# Changing an antibody Fv against a DUF3349 protein

The target is a DUF3349 domain-containing protein from Pseudomonadaceae.

Target sequence: MTTPAELHESLLDTFNMLNKAYPDGINERDYFPILALLYEFFSDRNLANLISNITKKDPDLVLNDIYASVSTKKPSDTEIQSIKTHLNKYDFSSICTDD

Starting Fv, numbered sequentially along each chain: VH: QVQLVQSGAEVKKPGASVKVSCKASGYTFTNSEISWVRQAPGQGLEWMGVILHGGNTLYAQKLQGRVTMTTDTSTSTAYMELRSLRSDDTAVYYCARRISMGDVVWGQGTTVTVSS VL: DIQMTQSPSSLSASVGDRVTITCRASEDIYVSLSWYQQKPGKAPKLLIYAASKLQTGVPSRFSGSGSGTDFTLTISSLQPEDFATYYCQQRLSGDTFGQGTKLEIK

This is the structural model for those sequences.
């Protein structure tokens, strides 16, 4: 398990949650639903850096994917809820909250 | 309500520096993205740069080398310093905090006048 | 830097009119575009993000479209409070604004 040196403490909880939930990396099916779930909890650039650290994708490309996840590549509500249910097994609702 | 309150108006001479502050109230300063945007009299909006959570910055190429953006998490305050001022730096300077992709809060603006 | 060109630079319209403002990027920005409204003496207000996503609380008469290099803001039935200056902003690499479009009452 690797903790990136550039992430601030408040982002590390989300980074660790995603690595626990996806120990082999985020698969192609779940990528956009994850972005569509998470965009409300982070600024777009902070989320792009976080996801870039997990996926090794260029952060500028991730940034556009985040925008696409709420527009041209928006997943169904069912797909997003499935991801939320999965991530709740790894403390999503405690980590990504409006408190 | 979330508010960003900026420091007061400044009058500077060419060659001087200015440091504008932007204090958040009603929020802790975690997971922040703070942009700075200026607007010269009668002109459009000009993006100056952004400071991200953790201190990473990206500056407009035109201002690279003259601008520094910082944050102080203990006071929930962001700072923008512009050095080697010229008369065409006269503008209103805004800070803006992006809470999420679709949720942006703006400061009230700080007028900086550069005149000899 | 990515350059953003708006047109027109100004236009006059009447309440109830349909208004269209365009924005062109110097390179492909995919859907990484926002629209802002600004009234004199006020900070800008976000209207649309991700090219077409309406910000919460913004009236449904505002809409955005486009991808790649060509983008459009439409106001379907102009209201008195819509007279303002409108800016597009690319969000892909930096946050470059267009030069603005001033919408005036006829």
């Amino acid at each position: 398990m690797t903790t990136p040196a550039e992430l601030h403490e408040s982002l590390l909880d989300t980074f660790n949650m995603l690595n626990k939930a996806y120990p082999d990396g985020i698969n192609e099916r779940d990528y956009f639903p994850i972005l569509a779930l998470l965009y409300e909890f982070f600024s777009d650039r902070n989320l792009a850096n976080l996801i870039s650290n997990i996926t090794k994708k260029d952060p500028d490309l991730v940034l556009n994917d985040i925008y696409a996840s709420v527009s041209t590549k928006k997943p169904s509500d069912t797909e997003i809820q499935s991801i939320k249910t999965h991530l709740n097994k790894y403390d999503f609702s405690s980590i990504c909250t409006d408190d | 309500q979330v508010q960003l309150v900026q420091s007061g108006a400044e009058v500077k001479k060419p060659g001087a520096s200015v440091k504008v502050s932007c204090k958040a109230s009603g929020y802790t300063f975690t997971n922040s993205e703070i942009s700075w945007v200026r607007q010269a009299p009668g002109q459009g909006l000009e993006w100056m740069g952004v400071i991200l959570h953790g201190g990473n910055t990206l500056y407009a190429q035109k201002l690279q080398g003259r601008v520094t953006m910082t944050t102080d998490t203990s006071t929930s305050t962001a700072y923008m310093e512009l050095r080697s001022l010229r008369s065409d730096d006269t503008a209103v300077y805004y800070c803006a905090r992006r809470i999420s992709m679709g949720d942006v809060v703006w400061g009230q603006g700080t007028t900086v006048t550069v005149s000899s | 830097d990515i350059q953003m060109t708006q047109s027109p630079s100004s236009l006059s319209a009447s309440v109830g009119d349909r208004v269209t403002i365009t924005c062109r990027a110097s390179e492909d920005i995919y859907v990484s575009l926002s629209w802002y409204q600004q009234k004199p003496g006020k900070a800008p207000k976000l209207l649309i993000y991700a090219a077409s996503k309406l910000q919460t609380g913004v009236p449904s008469r505002f809409s955005g479209s486009g991808s790649g290099t060509d983008f459009t803001l439409t106001i379907s039935s102009l209201q008195p409070e819509d007279f303002a200056t409108y800016y597009c902003q690319q969000r892909l690499s930096g946050d470059t604004f267009g030069q603005g479009t001033k919408l005036e009452i006829k």

All structures here, and all verdicts on whether a change helps or harms binding, are computed rather than measured.

## Design 1

It would seem that heavy S32H, heavy V50I and light K53R leave predicted affinity far lower, with no reliable binding pose. Heavy S32, in CDR-H1, hydrogen-bonds to target N46 through its backbone, and a bulky histidine might displace that backbone. Heavy V50 and light K53 only graze target R45 and V70, respectively. The starting design remains the baseline.

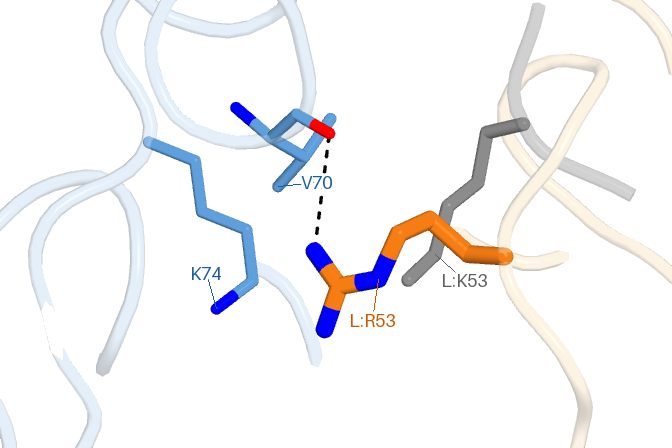
Light K53R near target V70 and K74, with the old side chain gray, the new one orange and target residues blue. Here and below, any dashes link polar atoms that lie close in one sampled model; the text follows the consensus of the predictions, so the two can differ.

## Design 2

The modeled complex suggests that light Y30Q, V31Q and Y49M greatly loosen binding, leaving the pose uncertain. In the baseline's CDR-L1, Y30 rests against target N64 and V31 against target Y67 and A68. Flexible, polar glutamines may cover this helix poorly. Light Y49, in the framework, only brushes target Y39 and V70. None of the changes is kept.

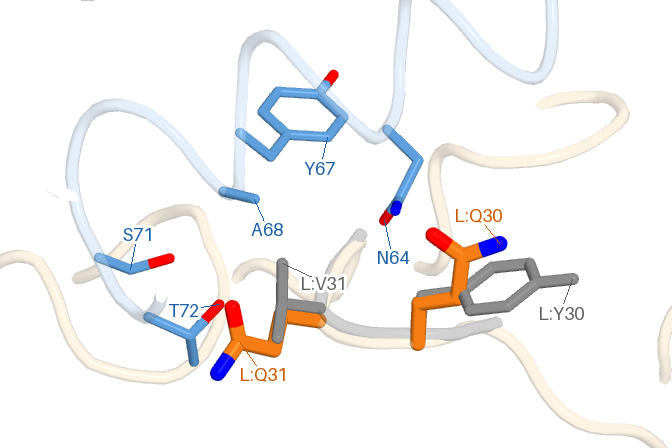
Light V31Q and Y30Q, overlaid on the baseline pose, near target N64, Y67 and A68.

## Design 3

If you make heavy S32V, heavy E33S and light Y49G, predicted binding drops sharply and no dependable pose emerges. Heavy E33 forms a salt bridge with target R45 and hydrogen-bonds to its backbone and to target S43. Serine lacks both the charge and the reach, making it a plausible culprit, though the other changes may contribute. The baseline stands.

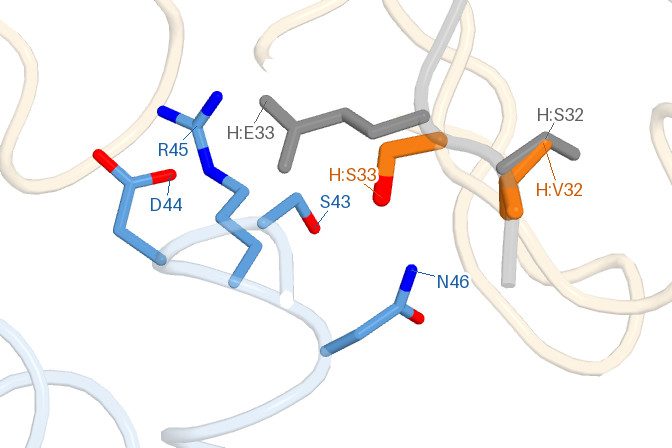
Heavy E33S and S32V, overlaid on the baseline pose, beside target S43, D44, R45 and N46.

## Design 4

Heavy S32T, heavy S100I and light L92E weaken predicted binding severely, and the Fv cannot be placed with confidence. Heavy S100, in CDR-H3, lies against target E40, an unpromising neighbor for a greasy isoleucine. Light L92E puts a negative charge near target D60, inviting repulsion. Heavy S32 has now been replaced in three failed designs, but never alone. These changes are dropped.

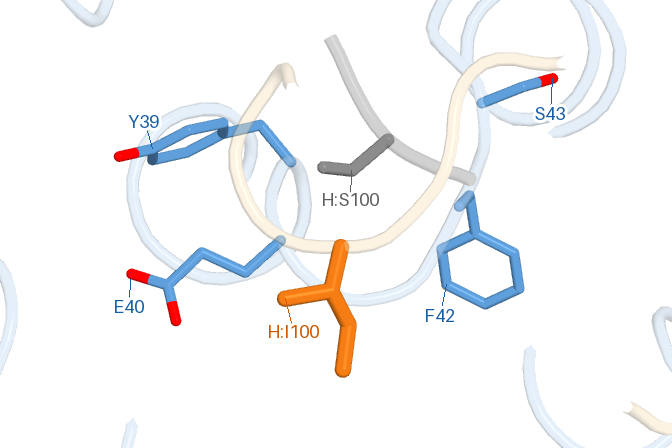
Heavy S100I, overlaid on the baseline pose, near target Y39, E40, F42 and S43.

## Design 5

From what the model says, heavy H53R with light Y49W likely diminishes binding a great deal, giving no trustworthy pose. Heavy H53, in CDR-H2, hydrogen-bonds to target H8 and S10 and nestles against H8 and L11. Arginine may be too long for that spot, and tryptophan adds bulk to the light framework. The baseline is unchanged.

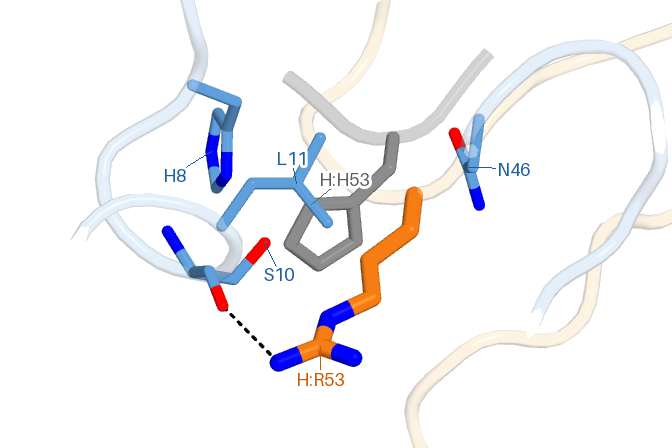
Heavy H53R among target H8, S10, L11 and N46.

## Design 6

It would seem that heavy T30S and L52K leave predicted affinity much lower, with the pose unresolved. Heavy T30 makes only glancing contact with target S10, but heavy L52 leans on target R45. A lysine there would set one positive charge against another, which seems the likelier problem. Neither change is kept.

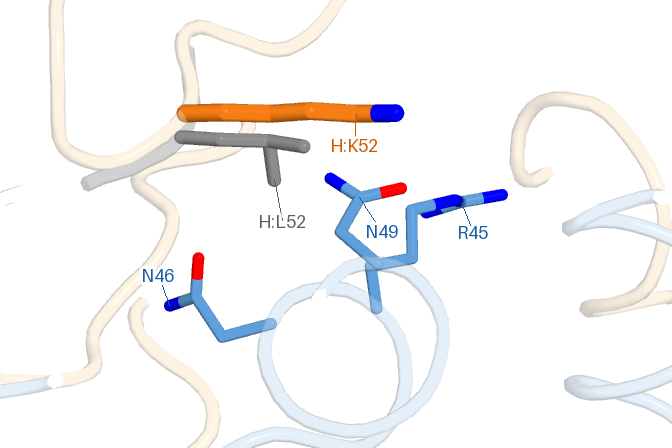
Heavy L52K, overlaid on the baseline pose, near target R45, N46 and N49.

## Design 7

The modeled complex suggests that heavy I99W and light L92Y loosen binding drastically, with no convincing placement. Heavy I99 shares a backbone-to-backbone hydrogen bond with target S43, which a large indole could push out of alignment. Light L92, in CDR-L3, only skims target D60, L63 and N64, so its contacts explain little. The baseline holds.

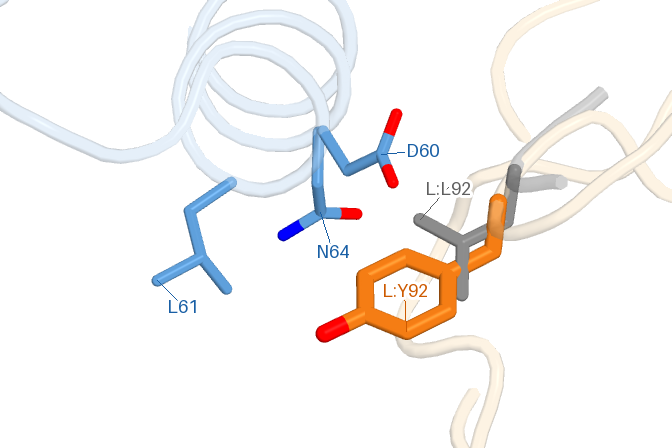
Light L92Y near target D60, L61 and N64.

## Design 8

If you make light I29V and R91S, predicted binding falls steeply and the pose becomes unreliable. Light R91 forms a salt bridge with target D44 and both hydrogen-bonds to and lies against target Y67. Serine would give these up, probably outweighing any relief from removing a positive charge near target R45. Light I29 scarcely reaches target N64. Both changes are discarded.

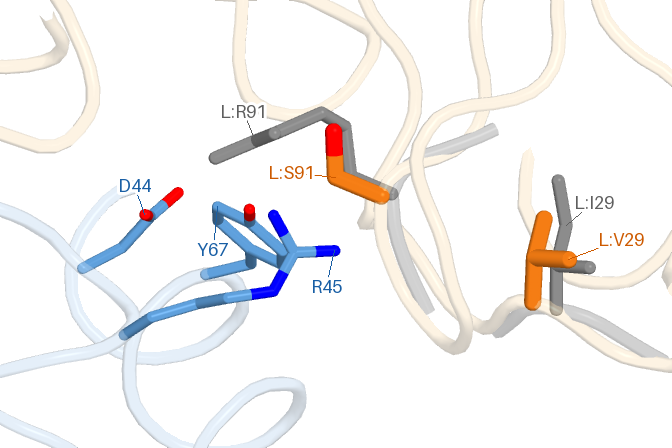
Light R91S and I29V, overlaid on the baseline pose, with target D44, R45 and Y67.

## Design 9

Heavy S100R and light D95T weaken predicted binding greatly, leaving no credible pose. Light D95 forms a salt bridge with target R45 that neutral threonine cannot replace. Arginine at heavy 100 could in principle pair with target E40, but it may not fit where serine does. The baseline stays.

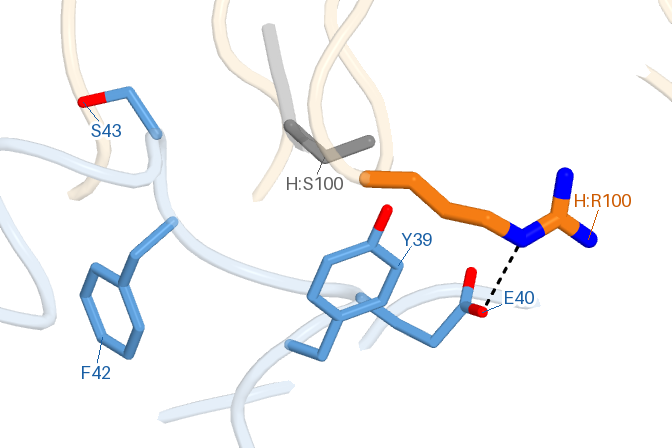
Heavy S100R near target Y39, E40, F42 and S43.

## Design 10

From what the model says, heavy L52Q with light S32H likely diminishes binding heavily, and the pose is in doubt. Light S32 hydrogen-bonds to target N64 and sits against target Y67, where a histidine ring may be crowded. Glutamine at heavy 52 offers target R45 less nonpolar surface than leucine does. Neither is carried forward.

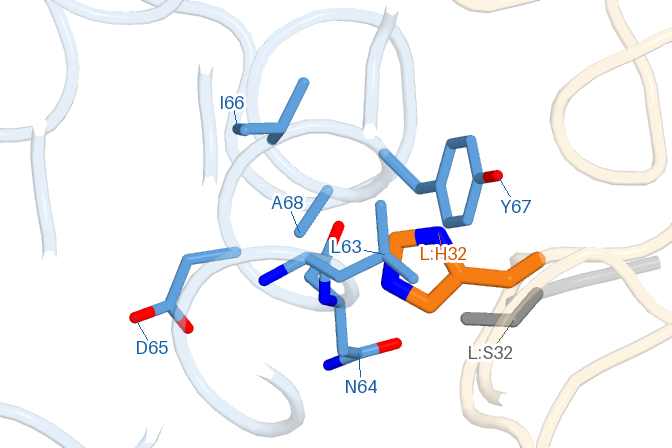
Light S32H, overlaid on the baseline pose, beside target L63 through A68.

## Design 11

It would seem that heavy G54K and light L92S leave predicted affinity far lower, without a dependable pose. Heavy G54 just grazes target H8 and light L92 is also peripheral, so the contacts do not explain the loss. Glycine permits unusual backbone angles that CDR-H2 may need. The starting design is still the baseline.

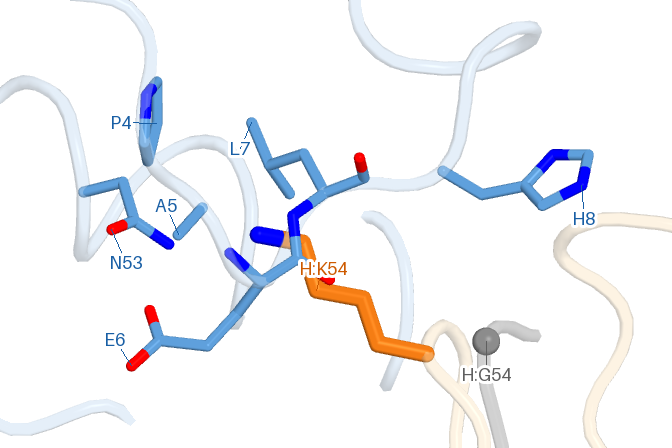
Heavy G54K, overlaid on the baseline pose, near target P4 through H8.

## Design 12

The modeled complex suggests that heavy L52Y and R98Q tighten binding. Leucine at heavy 52 rests only on target R45, whereas tyrosine extends to target N46 and N49 as well. An aromatic face suits an arginine neighbor, and lysine and glutamine have none to offer.

Heavy Q98, in CDR-H3, keeps arginine's contact with target S43 and adds hydrogen bonds to the side chain and backbone of target D44. It also removes a positive charge from the neighborhood of target R45. Nearby, heavy V50 settles against target R45, while heavy H53 gains contact with target N46 and loses its hydrogen bond to target H8. Either change could account for the gain, and both enter the baseline.

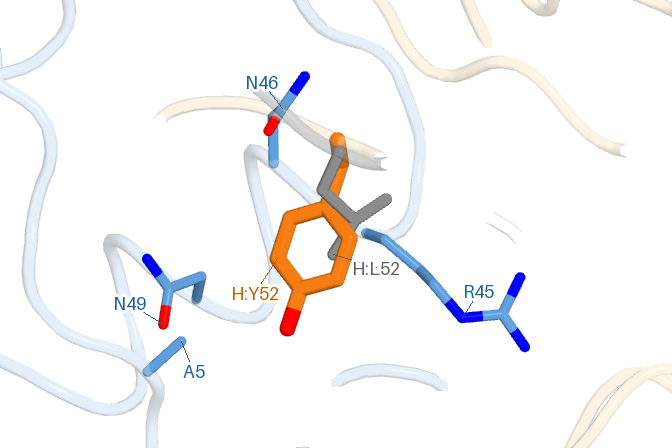
Heavy L52Y with target A5, R45, N46 and N49.

## Design 13

If you make heavy H53N, I99P and M101K, predicted binding goes up. Heavy M101 lies against target Y39, I66, Y67 and V70. Lysine keeps only Y39 from that patch, but gains a salt bridge with target E40 and a backbone-to-backbone hydrogen bond with Y39. Pairing with an acid may be worth more here than the hydrophobic contact.

Heavy N53 still touches target H8 and keeps its backbone hydrogen bond to target N46, but gives up target S10 and L11. Heavy P99 loses the backbone bond to target S43, and heavy Q98 also slips off S43, although proline may compensate by stiffening the loop. All three changes join the baseline, with their separate effects unknown.

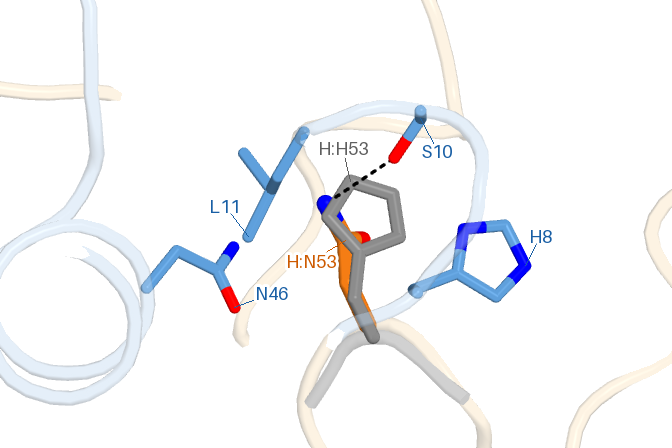
Heavy H53N near target H8, S10, L11 and N46.

## Design 14

Light Y49R and L92Y weaken predicted binding sharply, with no reliable pose. Light L92 now rests on target D60, and tyrosine may disturb that fit. Light Y49 still only brushes target Y39 and V70, yet every design replacing it has failed. It may support the surrounding loops, though it is never changed alone. The baseline is retained.

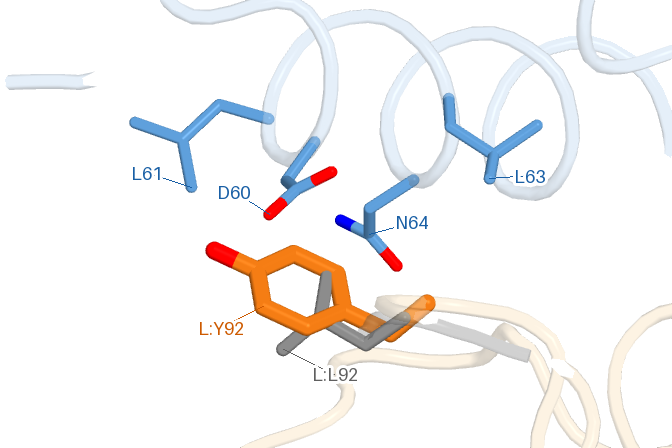
Light L92Y, overlaid on the baseline pose, near target D60, L61, L63 and N64.

## Design 15

From what the model says, light S32T with R91S likely diminishes binding greatly, leaving the placement uncertain. Threonine keeps a hydroxyl for target N64 but adds a methyl group close to target Y67. R91S again removes the salt bridge to target D44, and its presence in two failed designs points toward a need for arginine without isolating it. Neither change is kept.

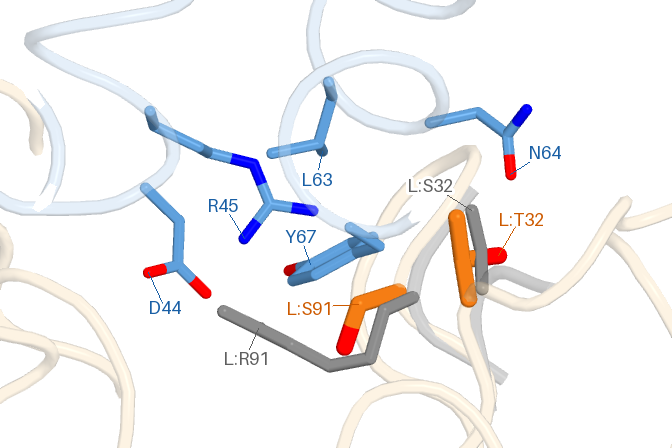
Light R91S and S32T, overlaid on the baseline pose, near target D44, R45, N64 and Y67.

## Design 16

It would seem that light V31L and K53V leave predicted affinity higher. Light L31 keeps valine's backbone hydrogen bond to target N64 and its contact with target Y67 and A68, adding bulk while staying nonpolar, unlike the earlier glutamine. In CDR-L2, lysine at 53 hardly reaches target V70, whereas valine sits against V70 and S71. A compact hydrophobe plausibly suits that surface better than lysine or arginine.

Heavy Q98 regains target S43, while heavy Y52, N53 and N56 lose packing against target N46, H8 and A5, respectively. The credit cannot be divided between the two changes, and both are carried forward.

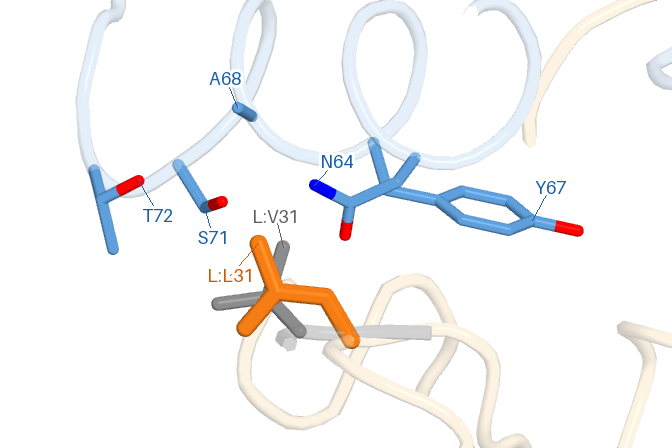
Light V31L near target N64, Y67, A68, S71 and T72.

## What this target wants from a binder

Design 16 is the best overall, with a confidently modeled interface and predicted binding far better than the start. It carries heavy L52Y, H53N, R98Q, I99P and M101K, and light V31L and K53V.

Final sequence: VH: QVQLVQSGAEVKKPGASVKVSCKASGYTFTNSEISWVRQAPGQGLEWMGVIYNGGNTLYAQKLQGRVTMTTDTSTSTAYMELRSLRSDDTAVYYCARQPSKGDVVWGQGTTVTVSS VL: DIQMTQSPSSLSASVGDRVTITCRASEDIYLSLSWYQQKPGKAPKLLIYAASVLQTGVPSRFSGSGSGTDFTLTISSLQPEDFATYYCQQRLSGDTFGQGTKLEIK

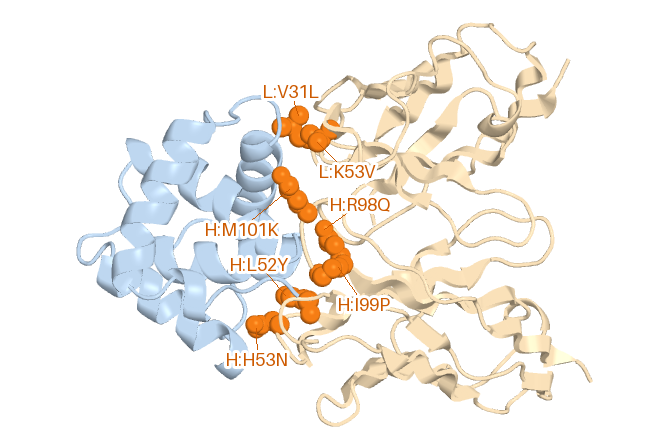
The final complex, with the target pale blue, the binder pale orange and side chains that differ from the start as orange spheres.

The predictions favor an interface centered on target S43 through N46. Target R45 is met by acids at heavy 33 and light 95 and an aromatic ring at heavy 52. Target D44 pairs with arginine at light 91 and glutamine at heavy 98. Backbone hydrogen bonds run from heavy 31, 32 and 53 to target N46, and from heavy 31 and P99 to target S43, a bond that position 99 recovers in the final model.

On the flanks, the predictions favor lysine at heavy 101 for target E40 and a compact asparagine at heavy 53 for the backbone of target E6 and H8. Along the target helix spanning N64 to V70, they favor tyrosine at light 30 and aliphatic side chains at light 31 and 53.

They disfavor removing the salt bridges, placing lysine beside target R45, and enlarging the serines at heavy 32, heavy 100 and light 32. Light Y49, light L92 and heavy G54 also seem best left alone despite their modest contacts. Because every design combines changes, these preferences are inferences about individual positions.